# Binding a strand edge and helix face on a PRELI domain protein

An exposed strand edge offers backbone hydrogen bonds, while the helix beside it mixes hydrophobic side chains with charged ones. Covering both means burying the hydrophobic surface without stranding the polar groups. This is the problem posed by a site on PRELI domain-containing protein 1, mitochondrial-like, from Lingula unguis.

Target sequence: MKYTSLTATFPYAWEDFIKAFWKMFPNPYNPQVVVEDVLERNIQDGKLYTKRILVKSFANFPKWVETLLRGATRTCVIEESIVDVENRTFVTYVRNITQTAVVVEERCTYKSSTTSNSETECDRQAWATSGLWGVAAALETVAMREFVKDTELTNKGLLLTLQTLHGRT

Starting 70-residue minibinder: MDRLEEVRKELKKRFPKYFSDDDFDDNNYIYFSFYDKDGPVFPVEINGKKMTDKDFKVLEFLYKIFGKKR

Computed backbone of the complex, before any changes:
């Protein structure tokens, strides 16, 4: 199992961030997201629950990984999320449901910055786990590297969407 | 008046521009969407029998961030 923790700060209020999060796809930074489909969205207990599927296409795997995946480069992920309006928190949990030779799990928390109501902080944790004998650690390392790259692109896409929706910072 | 009808009446009162009779369902669920100039942008469902004041606060939040005059 490989683990990482990443943080980011967006110079936009939490409410503006939430709107951008739902409107960000498609955008020029995230061409790898080829399908977004909301499966379920409901309000209960003072919270907004969303379940959506994303299909991501990745092109730059090492050759041994491409061989292991038999050339398949599309991954379906499921995202479950909660907007808690009272506490001004937004939590997401993501996992791949295809290409499960390695499973990458992600938990994010988005909340107002402790130092500014005009900023949103993201705390992201991720785990890569493979049970594939002989190559598990190497596959986890590759998956984690691709996760970090995808996270950087996602954050750029979010920032572009925020700028488009709300003008400049 | 049962709970579902109370919720429908309150939704029409608070959010008259974003609800119509077509946004309601007899299966205890209420389906609606917030709109912009390009059409429906944020479809949501609610179990009308379980809806609370906290759930109305979620709707007020969504209206604030997605709601546009048509």
């Amino acid at each position: 199992m490989k683990y990482t923790s990443l943080t980011a700060t967006f110079p936009y209020a939490w409410e503006d961030f939430i709107k951008a999060f739902w409107k960000m796809f498609p955008n020029p930074y995230n061409p790898q997201v080829v399908v977004e489909d909301v499966l379920e969205r409901n309000i209960q207990d003072g919270k907004l629950y969303t379940k959506r599927i994303l299909v991501k296409s990745f092109a730059n795997f090492p050759k041994w990984v491409e061989t292991l995946l038999r050339g398949a480069t599309r991954t379906c992920v499921i995202e479950e999320s909660i907007v808690d309006v009272e506490n001004r928190t937004f939590v997401t949990y993501v996992r791949n449901i295809t290409q499960t030779a390695v499973v990458v799990e992600e938990r994010c928390t988005y909340k107002s910055s402790t130092t500014s109501n005009s900023e949103t902080e993201c705390d992201r944790q991720a785990w890569a786990t493979s049970g594939l004998w002989g190559v598990a650690a190497a596959l986890e390392t590759v998956a984690m590297r691709e996760f970090v790259k995808d996270t950087e692109l996602t954050n750029k896409g979010l920032l572009l969407t925020l700028q488009t929706l709300h003008g400049r910072t | 008046m049962d709970r579902l009808e109370e919720v429908r009446k309150e939704l029409k009162k608070r959010f008259p521009k974003y609800f119509s009779d077509d946004d309601f369902d007899d299966n205890n669920y209420i389906y609606f969407s917030f709109y912009d100039k390009d059409g429906p942008v944020f479809p949501v469902e609610i179990n009308g029998k379980k809806m609370t004041d906290k759930d109305f606060k979620v709707l007020e939040f969504l209206y604030k961030i997605f709601g546009k005059k048509r």

The binder's strand 3 pairs with target R41 and I43, and its helix 2 runs from the target's D45–G46 loop to the helix carrying I18, K19 and W22. All substitutions are in the binder, and the starting design is the initial lead. Each variant's structure and change in binding are computed by a model, not measured.

## The core between strand 3 and helix 2

A variant carrying F32Y, F42W, K57L and L59M is predicted to bind far worse than the current lead. Binder F42, on strand 3, normally rests against target W22, R41 and L48. Tryptophan may be too bulky there, but the variant cannot be placed reliably, and the other substitutions may share the blame.

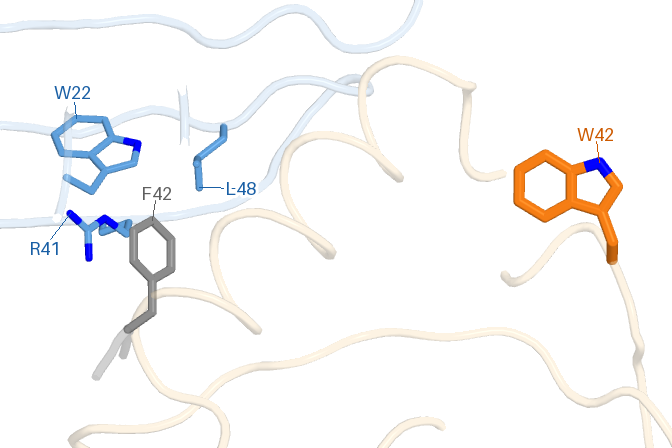
F42W overlaid on the earlier pose, with the old side chain gray, the new one orange, and target W22, R41 and L48 blue. These views use one predicted model apiece and draw its polar contacts as dashes; the text follows the consensus of the predictions, so the two can differ.

Combining I46V, V58E, L59M and I65G is expected to reduce affinity sharply. On helix 2, V58 nestles among target I43, G46, K47 and V85, while I65 covers target I18 and K19. No dependable pose emerges, but burying a carboxylate and putting glycine in a helix are both plausible costs.

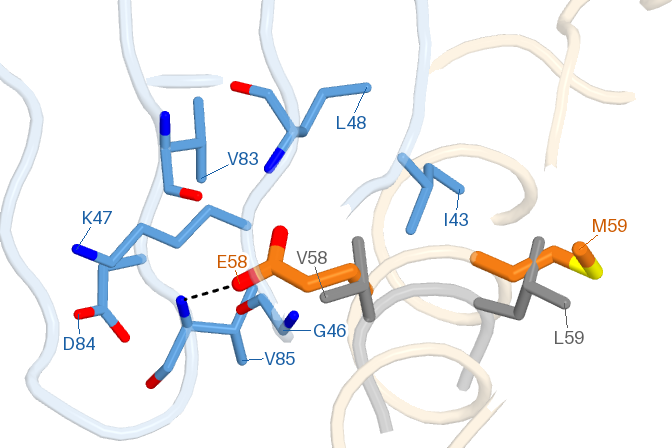
V58E and L59M near target I43, G46, K47 and V85.

The helix 2 set D55A, L59N, F61Y and L62R scores far below the current lead. Binder L59 and L62 originally meet target I43 and L48, hydrophobic partners that probably suit asparagine and arginine poorly. The new contacts are uncertain.

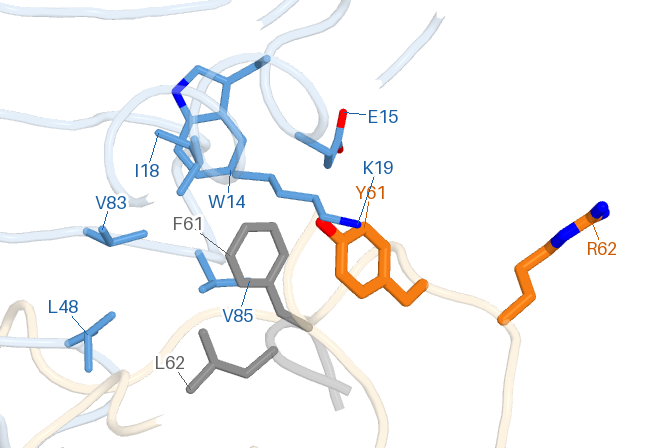
F61Y and L62R overlaid on the earlier pose, near target W14, I18, L48 and V85.

Together, F42V, P43N, D55L and L62S are predicted to weaken binding. The smaller V42 trades target W22 and L48 for I43, and L55 loses the aspartate's hydrogen bonds to the target loop. The binder shifts, with N43 now pairing with the backbone of target R41 and I43, apparently without making up the losses.

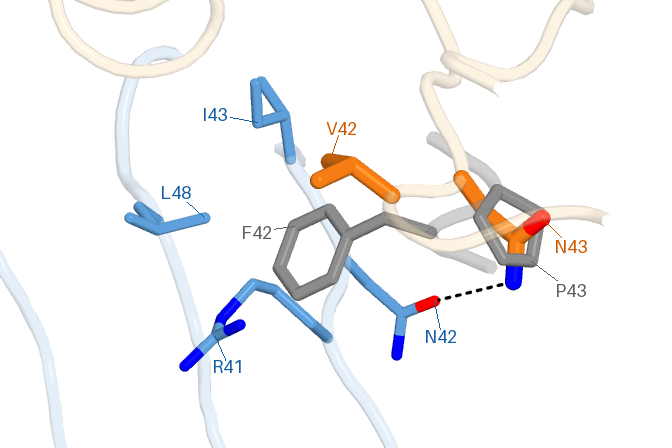
F42V and P43N beside target R41, N42, I43 and L48, with the old binder overlaid on the new pose.

With D55H and I65V, the design is predicted to bind worse. H55 still touches target I43 but gives up the hydrogen bonds to the backbone of target D45 and G46, while the shorter V65 no longer reaches target I18. Either loss could be responsible.

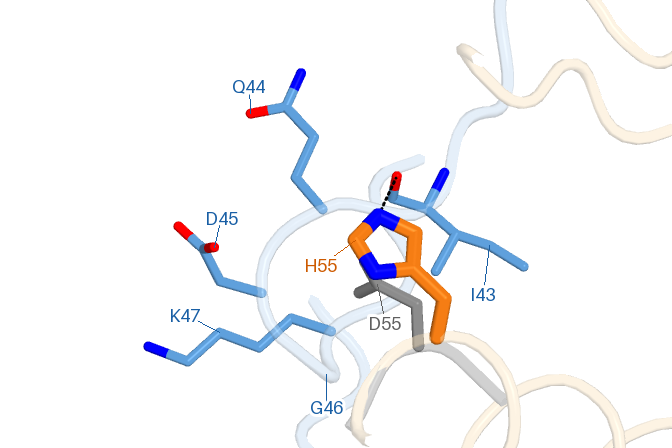
D55H beside target I43, Q44, D45 and G46.

F42L, E45D, L59Q and F66M are expected to reduce affinity greatly. Both binder phenylalanines lie against target W22 in the current lead, so losing their rings may loosen the core, though the variant's pose is too uncertain to tell.

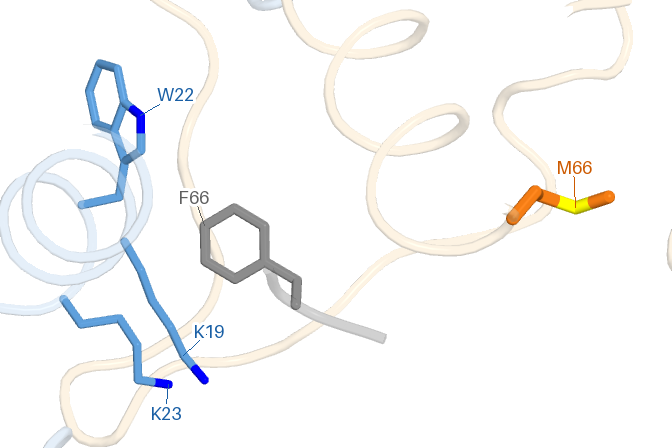
F66M overlaid on the earlier pose, beside target K19, W22 and K23.

## The strand edge and the scaffold behind it

The variant with D23S, D26E, P40T and E45T is predicted to bind better and becomes the current lead. On strand 3, T40 hydrogen-bonds to target K23, which proline's side chain cannot do. T45 keeps the strand pairing and adds a bond to the backbone of target R41. Binder D36 and D38 also gain salt bridges to target K19 and K23, respectively. Binder positions 23 and 26 make no lasting contact, so the threonines are the likelier contributors, though neither is tested alone.

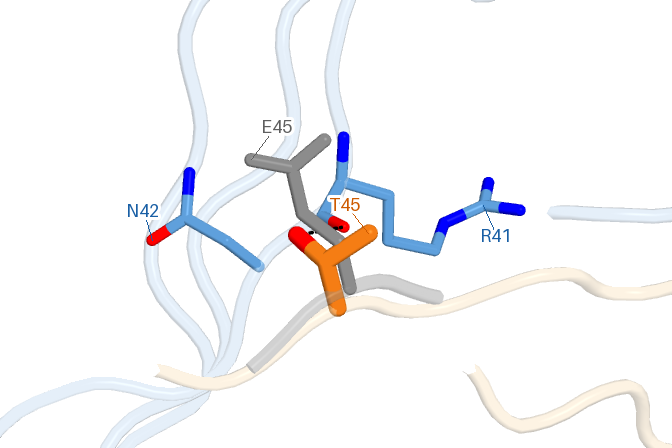
E45T beside target R41 and N42.

Adding F24I and G48A is expected to enhance affinity, and both are carried forward. Neither position, in strand 1 and a loop respectively, contacts the target steadily before or after. Binder F66 regains a contact with target K23, but the interface offers little other explanation.

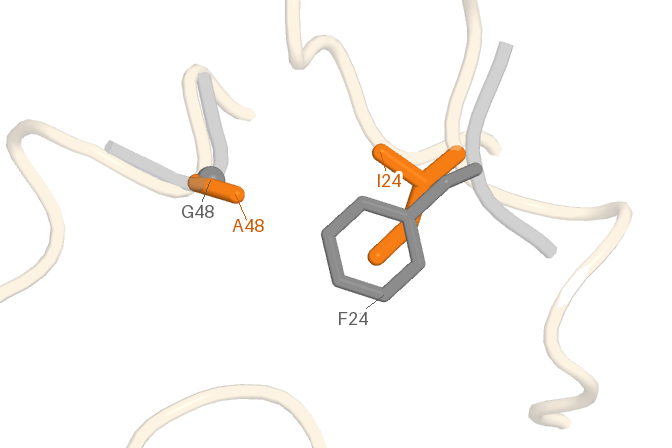
F24I and G48A, with no target residue close enough to draw.

D2T, R8K, I46V and Y63K are predicted to strengthen binding, and they join the current lead. Only position 46 contacts the target, where valine meets target I43 as isoleucine does. The contacts do not explain the gain: binder T45 actually loses its extra hydrogen bond, and F66 loses touch with target K19.

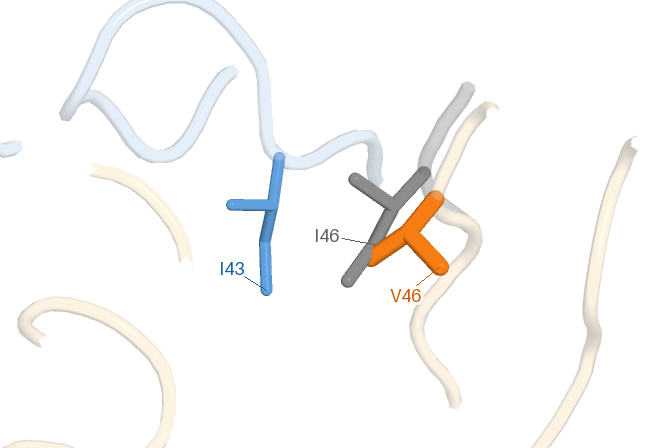
I46V against target I43.

## The hydrophobic patch and its bordering loops

A variant with F42L, V44Y, K54Q and I65F scores far below the current lead. Larger rings replace binder V44, beside target R41 and I43, and binder I65, beside target K19. Glutamine also removes the charge that pairs with target E86. Without a trustworthy pose, crowding and lost attraction remain guesses.

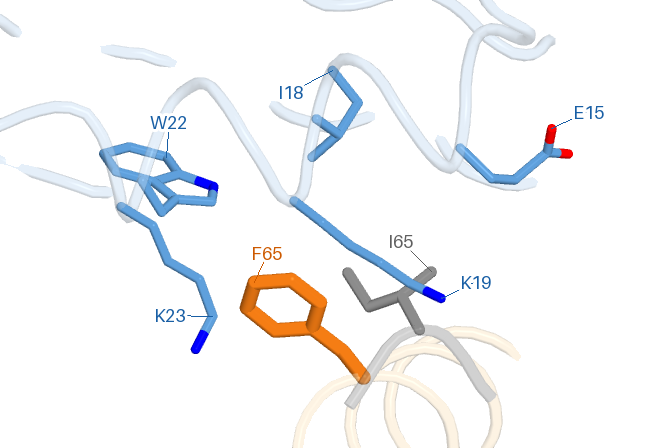
I65F near target I18, K19, W22 and K23.

F42L, V44L, D55N and L59I are predicted to weaken binding greatly. L44 and I59 still meet target I43, and N55 preserves the loop hydrogen bonds while losing target Q44. L42 keeps only target R41, which makes lost coverage of target W22 and L48 a likely cause.

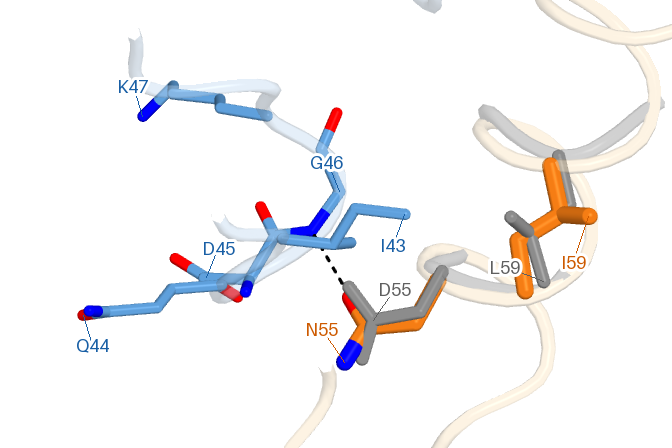
D55N and L59I beside target I43, Q44, D45 and G46.

The combination F42L, P43F, D55V and K68R is predicted to bind much worse. L42 again misses target W22 and L48, and binder F43 only grazes target R41. V55 bonds to target D45 through its backbone but loses the bond to target G46. The salt bridges from binder K68 to target D16 and from binder K54 to target E86 also disappear.

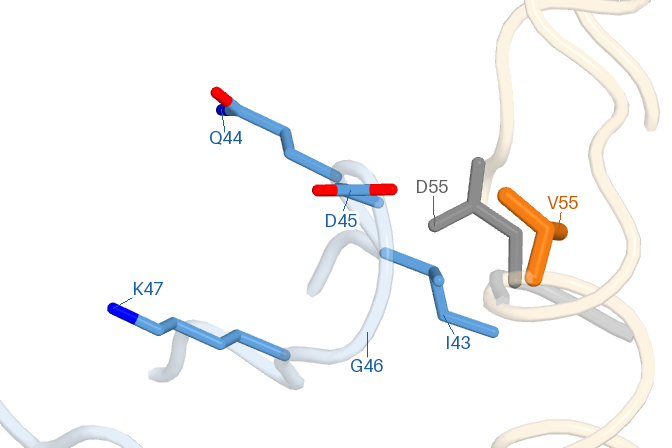
D55V beside target I43, D45 and G46.

Introducing F42M, V46A, V58R and F61L is expected to reduce affinity steeply. Binder F61 normally spans target W14, E15, I18 and V85. Leucine may cover less of that patch, and arginine seems ill suited to the snug site of binder V58, but no reliable placement confirms this.

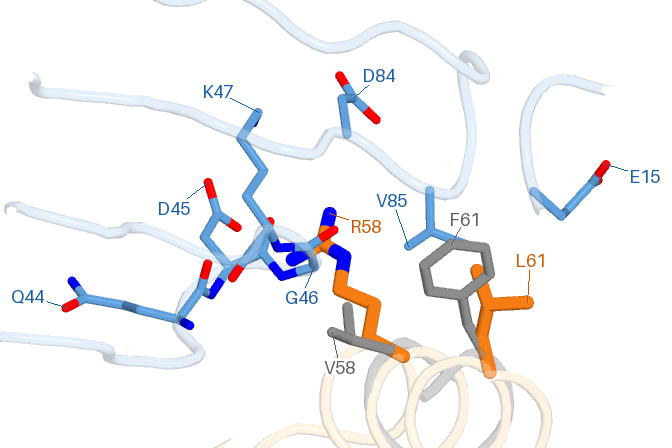
V58R and F61L overlaid on the earlier pose, near target E15, G46, K47 and V85.

The pair K54H and R70E scores far below the current lead. On helix 2, the mostly neutral histidine replaces a salt bridge to target E86 with a hydrogen bond and packing. At the binder's tail, E70 loses the arginine's faint contact with target T164 and L165. Both substitutions make the binder more negative, so charge may matter at either site.

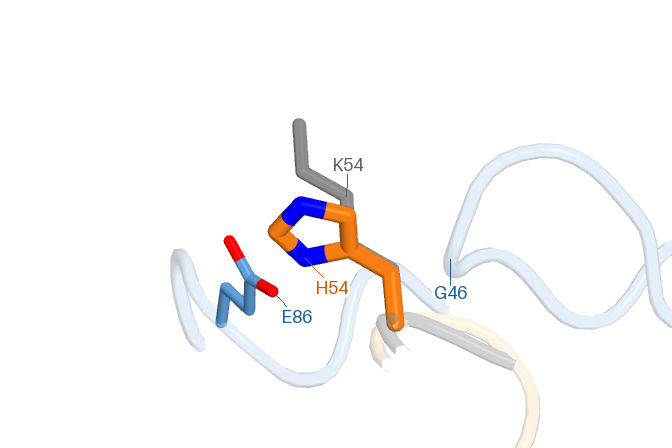
K54H near target G46 and E86.

With T40I, F42L, D55E and L62M, the design is predicted to bind far worse. I40 cannot hydrogen-bond to target K23, L42 only brushes target R41, and the salt bridge to target E86 is lost. E55 keeps the loop bonds but brings its charge close to target D45. Closer packing of binder M62 against target L48 apparently cannot compensate.

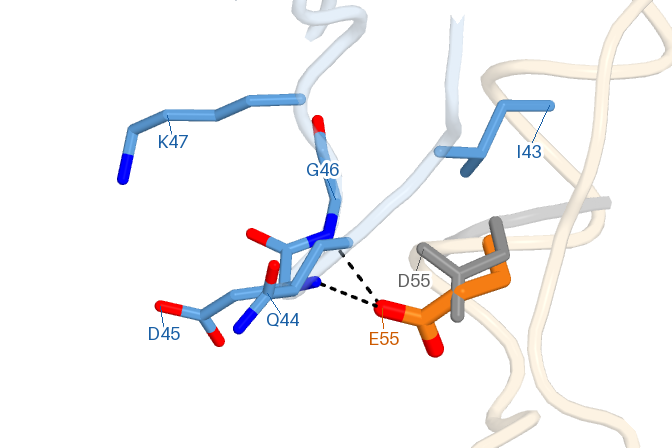
D55E beside target I43, D45 and G46.

L4I, V46I, V58L and F61K are expected to reduce affinity. Binder I4 lies outside the interface, I46 loses steady contact, and L58 keeps the valine's partners. K61 retains only target V85 from the patch the ring covers, a likely cost alongside the loss of the salt bridge to target E86.

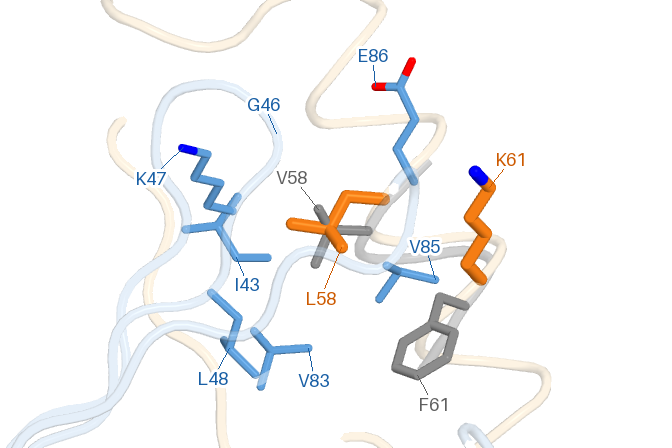
V58L and F61K near target I43, G46, K47 and V85.

F42W, V46T, K57F and I65V are predicted to weaken binding severely. W42 lies against target V38 and R41, leaving target W22 and L48, while V65 loses the backbone bond to target K19. Binder D38 and T40 both release target K23. A new hydrogen bond from T46 to target I43 and packing of F57 against target V85 seem too little in return.

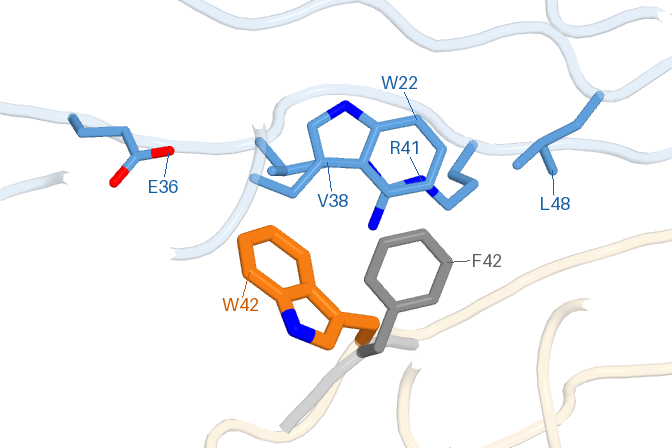
F42W among target W22, V38, R41 and L48.

## The whole interface

The best design carries D2T, R8K, D23S, F24I, D26E, P40T, E45T, I46V, G48A and Y63K. It is predicted to bind far better than the start, with a confidently modelled interface.

Its sequence: MTRLEEVKKELKKRFPKYFSDDSIDENNYIYFSFYDKDGTVFPVTVNAKKMTDKDFKVLEFLKKIFGKKR

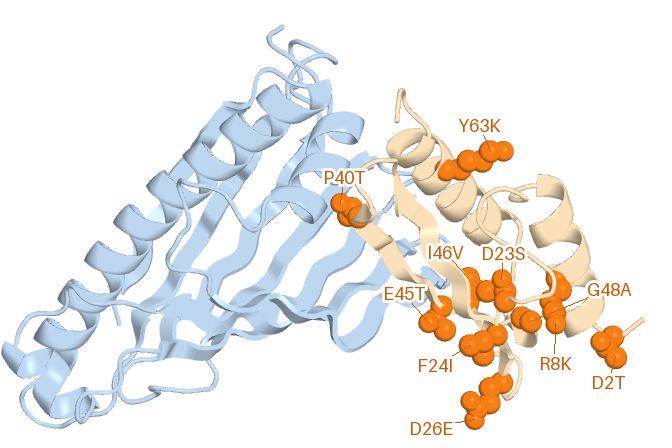
The final complex, with the target pale blue, the binder pale orange and side chains that differ from the start as orange spheres.

The predictions favor phenylalanine at binder position 42, against target W22, R41 and L48. Every variant replacing it scores lower, whether the replacement is larger or smaller, although each carries other substitutions. With the same caveat, they favor phenylalanine at 61 and aliphatic side chains at 44, 58, 59 and 65. Valine at 46 is enough to reach target I43.

Around this core, the favored design pairs the backbone of T45 with target R41 and I43, and sets D55 against the backbone of target D45 and G46. It offers a lysine at 54 to target E86, another at 68 to target D16, and a threonine at 40 with aspartates at 36 and 38 to target K23. The predictions argue against putting charges on the hydrophobic face of helix 2, replacing D55 or giving up the charge at 54. They favor keeping the core intact while varying its polar rim and the scaffold behind it.